# Mutating a minibinder against the mercuric resistance operon regulatory protein

The target is the bacterial mercuric resistance operon regulatory protein, which controls the transcription of mercury resistance genes.

Target sequence: MGQLTIGQLARQSGVGVETIKFYQRRELVKQPPRPVSGFRKYPPETVRQVRFIRRAKELGFSLQEVGELLDLRMTAGTGCGAIRERAEAKLADIRRKRRDLERMETVLKQLTASCRGQGPLNDCPILGALDNEEKMPHE

Starting minibinder, 65 residues: SLEDMSPEERALAAALAFVEEYMRRNGLPRTPASMRAVLADNPEYAEVFRRNDLAPADYYGDDEQ

The site on the target is mostly helical. It combines nonpolar residues such as V17 and F22 with the acidic E18 and many basic side chains, including R11, K21, R25, R26, R34 and R40.

All structures here, and all judgments of whether binding rises, falls or holds, are computed rather than measured. Each step makes one mutation in the reference, the best binder so far.

1. Is binding lost with D62->P? No, binding is predicted to improve, and this variant becomes the reference. In this binder loop, neither aspartate nor proline keeps a steady hold on the target, so the contacts do not explain the gain. Proline may help by restricting the loop's movement.

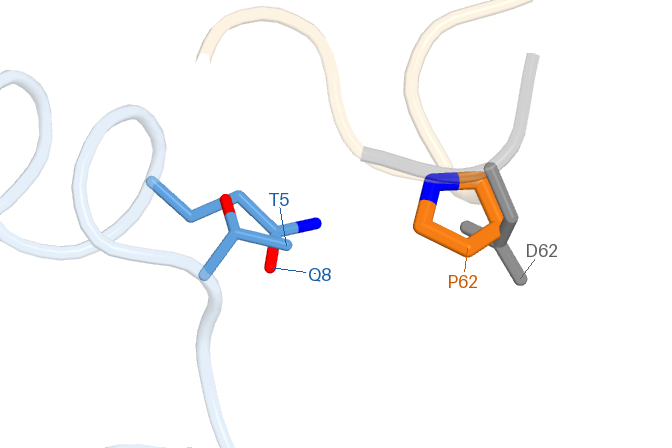
Binder mutation D62->P, with the old side chain in gray, the new one in orange and target residues T5 and Q8 in blue. Here and below, any dashes link polar atoms that lie close in one sampled model; the discussion ignores those that don't recur across predictions.

2. Does L54->Q hurt binding? Yes, it hurts predicted binding badly. The leucine, in a binder loop, rests against target K21, whereas the glutamine variant cannot be placed reliably on the target. Lysine has a long hydrocarbon stem below its charge, which probably suits leucine better than a polar amide.

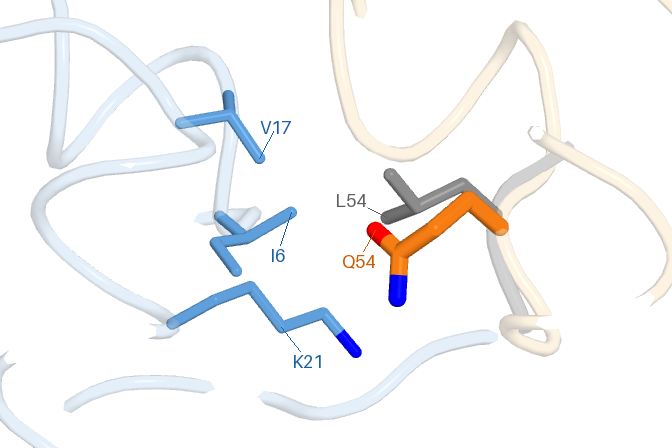
L54->Q, with the variant laid onto the earlier pose beside target I6, V17 and K21.

3. Does the M5->F variant enhance binding to the target? No, it reduces predicted binding. Both side chains reach from a binder loop to target E18, T19 and F22. Elsewhere, however, binder L16 loses touch with target V17, and binder D58 loses a salt bridge to target R34. The rigid ring may fit only at the expense of other parts of the interface.

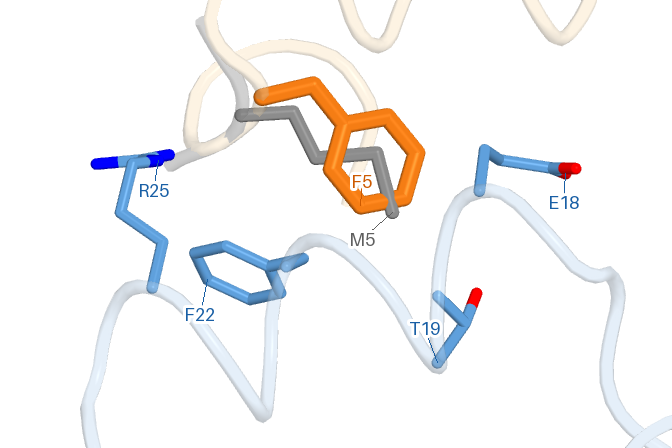
M5->F with target E18, T19, F22 and R25.

4. Does A57->E tend to improve or spoil binding? It is predicted to improve it, and E57 joins P62 in the reference. Alanine and glutamate alike, in binder helix 4, only graze target T5 and F39. No new contact explains the gain, though added negative charge may suit so basic a site.

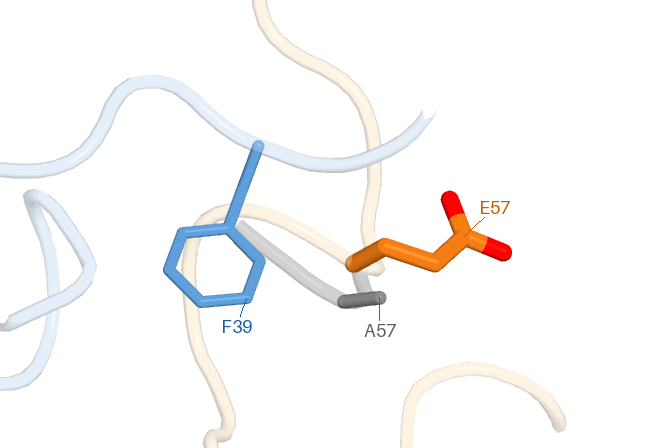
A57->E with target F39.

5. Is binding lost with A13->N? Yes, computed binding declines sharply. Either residue in binder helix 1 sits against target E18, but with asparagine, binder L54 comes away from target K21. Asparagine is larger and less favorable in a helix than alanine, so it may disturb a close fit.

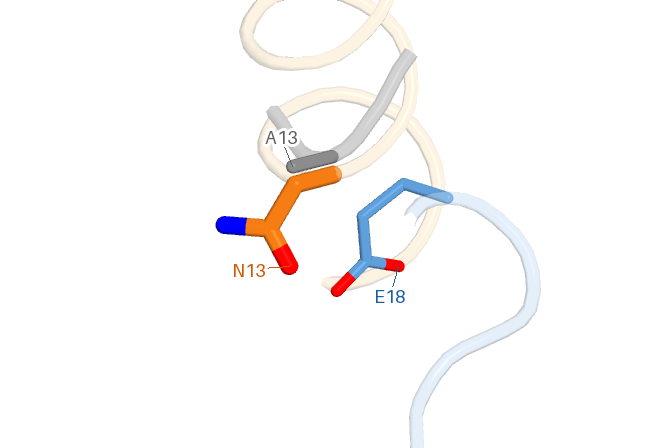
A13->N with target E18.

6. Does E9->D hurt binding? Yes, the predicted loss is large. From binder helix 1, E9 lies against target F22 and R25 and forms a salt bridge with R25. Aspartate keeps the bridge but gives up the packing, and backbone hydrogen bonds from binder D4 to target R25 and from binder D53 to target R34 also disappear. Charge alone seems insufficient without glutamate's extra methylene.

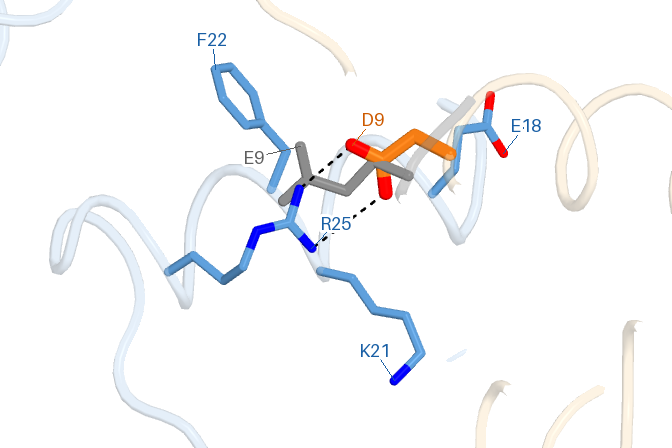
E9->D with target E18, K21, F22 and R25.

7. Does the M5->A variant enhance binding? No, it greatly reduces modelled binding. The binder's loop methionine spans target E18, T19 and F22, while alanine merely brushes target R25. Together with step 3, this suggests that the position needs both reach and flexibility, and that too little bulk costs more than a stiff ring.

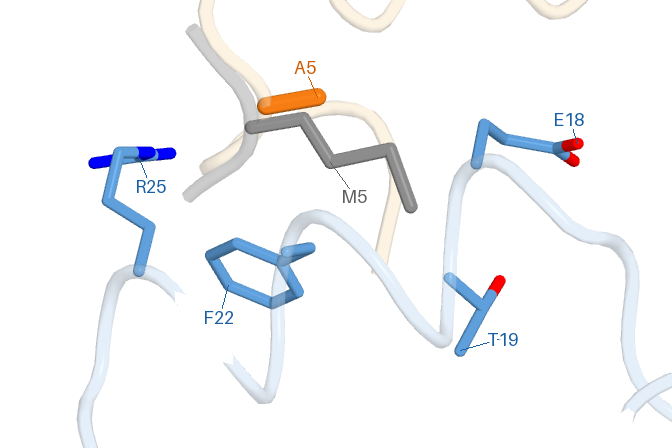
M5->A with target E18, T19, F22 and R25.

8. Would you expect Y59->R to improve or spoil binding? It is predicted to spoil it severely. Y59, in binder helix 4, leans on target V17 and hydrogen bonds through its backbone to target R11. With arginine, no dependable bound arrangement emerges. Losing the ring and bringing positive charge near R11 could both contribute.

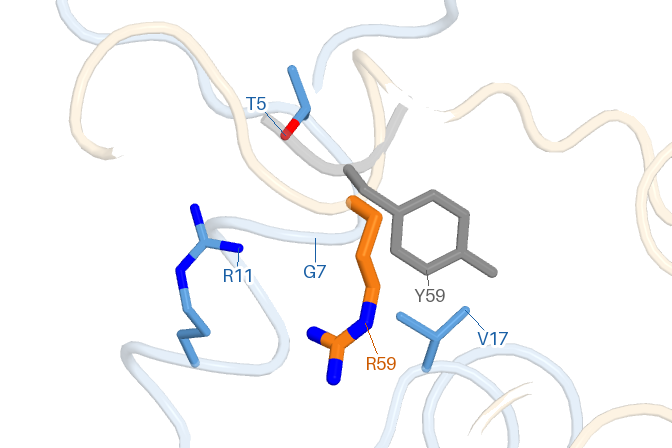
Y59->R with target T5, G7, R11 and V17.

9. Is binding lost with E57->K? Yes, predicted binding falls steeply, so the reference keeps E57. The glutamate in binder helix 4 skims target T5 and F39, and lysine skims only T5, a small difference for such a loss. Glutamate outperforms alanine and lysine does poorly, an order consistent with longer-range attraction and repulsion by the basic site.

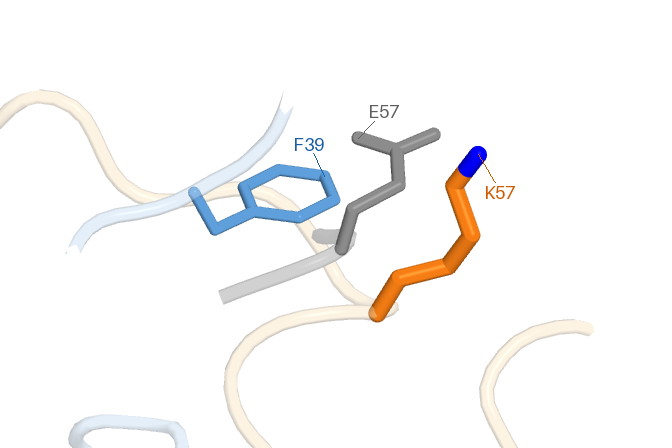
E57->K with target F39.

10. Does L12->I hurt binding? Yes, it weakens computed binding. Leucine in binder helix 1 touches target E18, while isoleucine also reaches V17 and K21 as the binder shifts. Binder S6 now meets target R25, and binder E9 meets target K21 and the backbone of F22. In exchange, binder M5 leaves target F22, and binder N52 and D53 lose backbone hydrogen bonds to target K21 and R34, respectively. The new contacts apparently do not repay those lost.

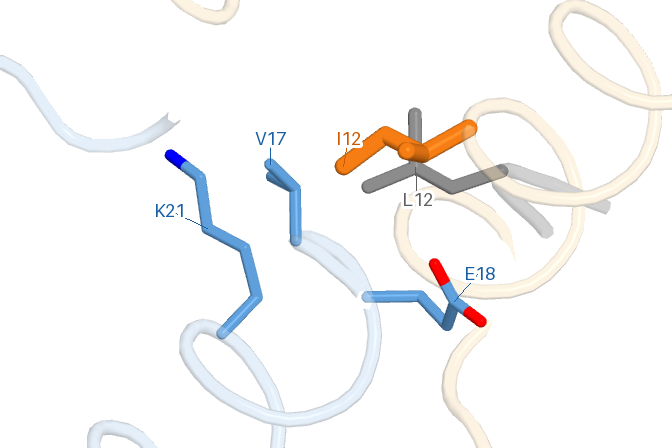
L12->I with target V17, E18 and K21.

11. Does the D58->W variant enhance binding? No, predicted binding is much reduced. D58, in binder helix 4, forms a salt bridge with target R34, and its backbone hydrogen bonds to target T5 and the backbone of G7. The tryptophan variant has no trustworthy placement. Its bulky, neutral ring cannot supply the bridge and may crowd the closely approaching backbones.

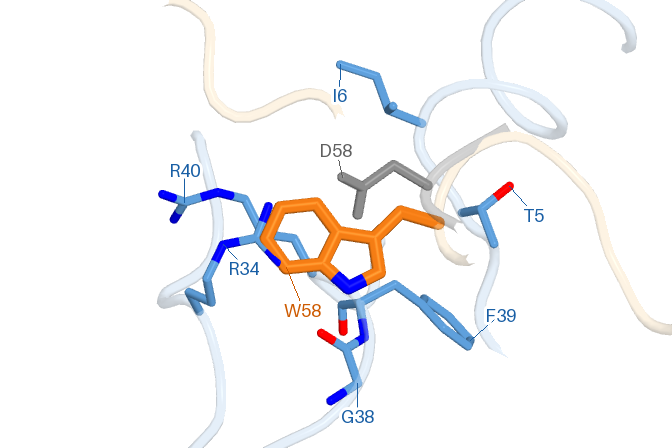
D58->W, with the variant laid onto the earlier pose near target T5, I6, R34, F39 and R40.

12. Is E9->I likely to improve or spoil binding? It spoils modelled binding badly, leaving the binder's position uncertain. Isoleucine might in principle replace glutamate's packing against target F22, but it cannot form the salt bridge to target R25. Nonpolar bulk alone appears inadequate at this spot in helix 1.

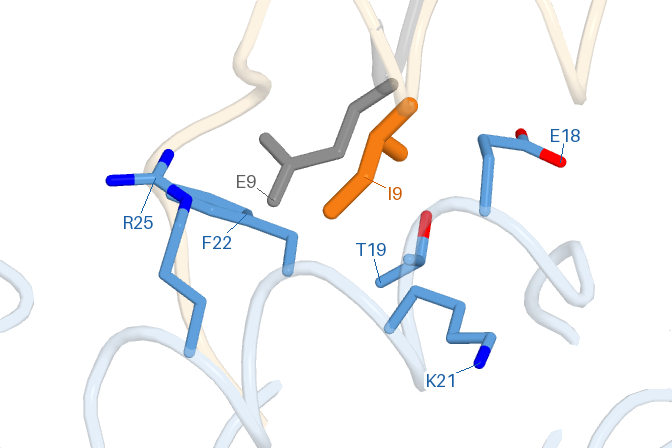
E9->I, with the variant laid onto the earlier pose near target E18, K21, F22 and R25.

13. Is binding lost with D4->E? No, a gain is predicted, and E4 enters the reference alongside E57 and P62. This binder loop residue keeps its backbone hydrogen bond to target R25 but no longer rests on target F22. Its neighbors now engage target R26, binder L2 through packing and a backbone hydrogen bond, and binder E3 through a salt bridge. The benefit probably comes through those neighbors.

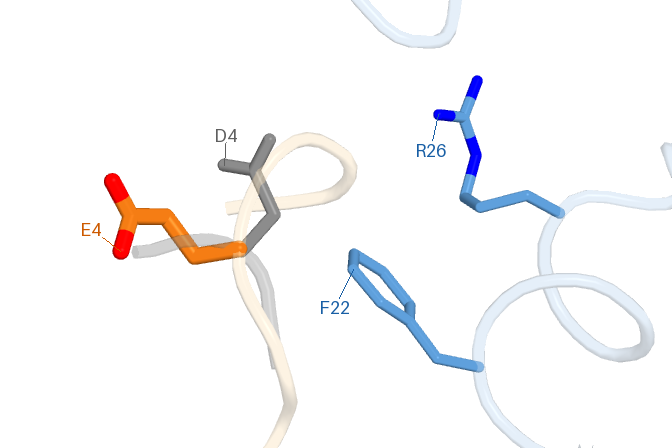
D4->E with target F22 and R26.

14. Does E9->S hurt binding? Yes, expected binding drops drastically, and no convincing complex emerges. Serine in binder helix 1 is polar but short and neutral, so it probably replaces neither glutamate's contact with target F22 nor its salt bridge to target R25.

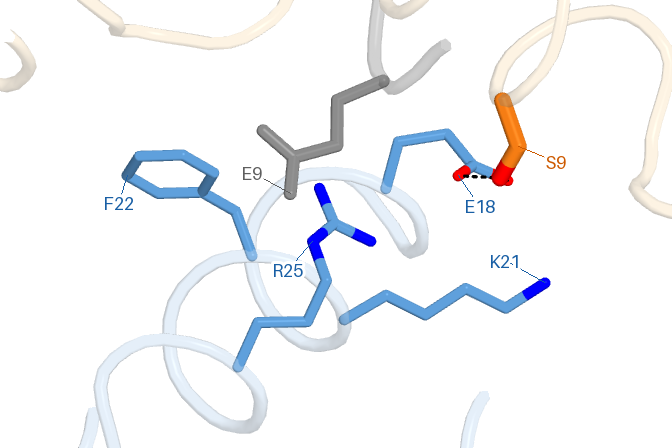
E9->S with target E18, K21, F22 and R25.

15. Does the E9->Q variant enhance binding? No, it strongly reduces predicted binding, and the bound arrangement is again in doubt. Glutamine nearly matches the shape of the binder's glutamate and could plausibly reach target F22, but it lacks the charge to pair with target R25. This is the clearest sign that the salt bridge matters.

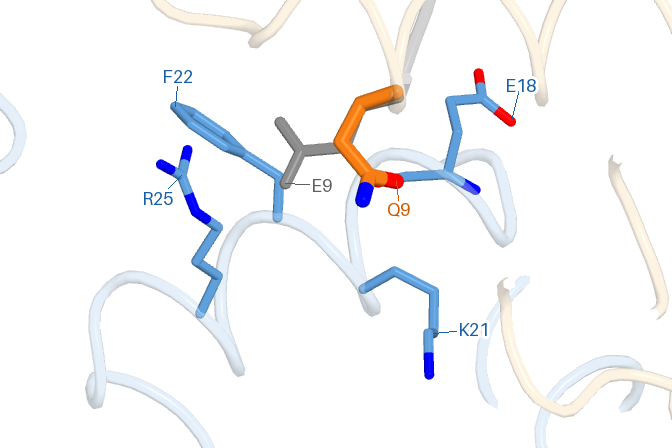
E9->Q with target E18, K21, F22 and R25.

16. Does L2->E tend to improve or spoil binding? In the prediction it seems to do neither, and the reference keeps L2. Both residues in this binder loop lie against target R26 and hydrogen bond to it through the backbone. That bond needs no particular side chain, which may explain the tolerance.

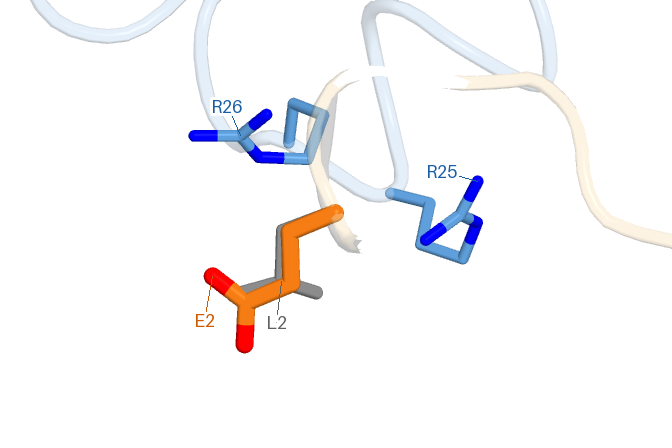
L2->E with target R25 and R26.

17. Is binding lost with E9->W? Yes, computed binding declines heavily, and the binder cannot be positioned with confidence. An aromatic ring might seem a good partner for target F22, which the glutamate touches. However, tryptophan removes the charge that pairs with target R25 and may be too large for the space.

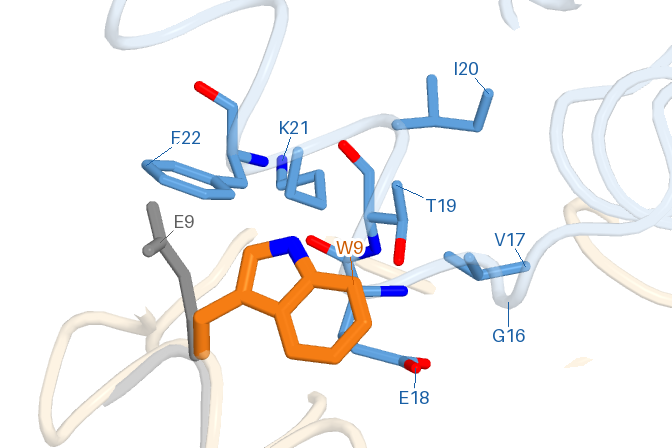
E9->W, with the variant laid onto the earlier pose beside target G16 through F22.

18. Does E3->Y hurt binding? Yes, it lowers predicted binding. In the reference, this binder loop glutamate forms a salt bridge with target R26, nestles against target S62 and L63, and hydrogen bonds to the backbone of target L63 and Q64. Tyrosine makes no lasting contact, and binder L2 also lets go of R26. E3 seems to pin this end of the binder in place.

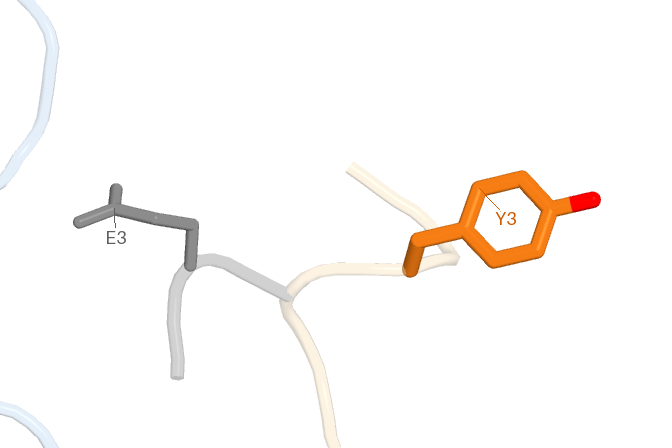
E3->Y, with the old binder laid onto the new pose and no target residue near enough to draw.

The best design is the reference from step 13, carrying D4->E/A57->E/D62->P. It is predicted to bind far better than the starting design, and its interface is modelled with confidence.

Final sequence: SLEEMSPEERALAAALAFVEEYMRRNGLPRTPASMRAVLADNPEYAEVFRRNDLAPEDYYGPDEQ

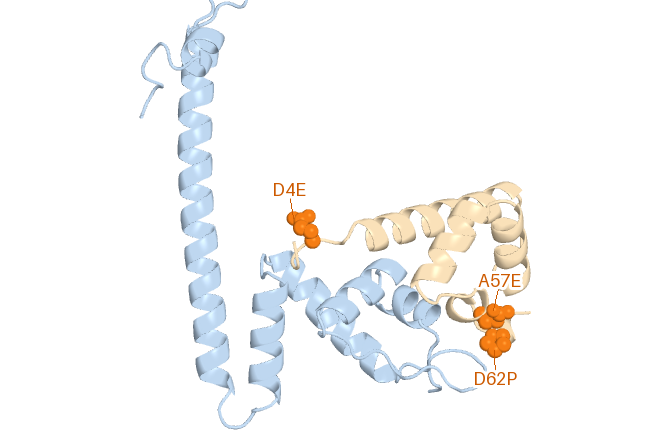
The final complex, with the target in pale blue, the binder in pale orange and side chains that differ from the start as orange spheres.

What, then, does this target want from a binder? The predictions favor acidic side chains facing its arginines: binder E3 at target R26, E9 at R25, D58 at R34, and the untested D53 at R34 and R40. Binder position 9 appears to need both the charge and the length of glutamate, since every replacement tried fares far worse. Glutamate is also favored at binder positions 4 and 57, without a salt bridge of its own. Proline is favored at position 62, where it touches target F39 in the final model.

The predictions also favor well-fitted packing along the target helix that runs through V17 and F22. On the binder, that means flexible methionine at position 5, leucine at 12 and 54, small alanine at 13 and tyrosine at 59. They argue against positive charge at binder positions 57 and 59, aromatic rings in place of the salt-bridging acids, and changes of size, branching or polarity at the packing positions, even when these bring new contacts.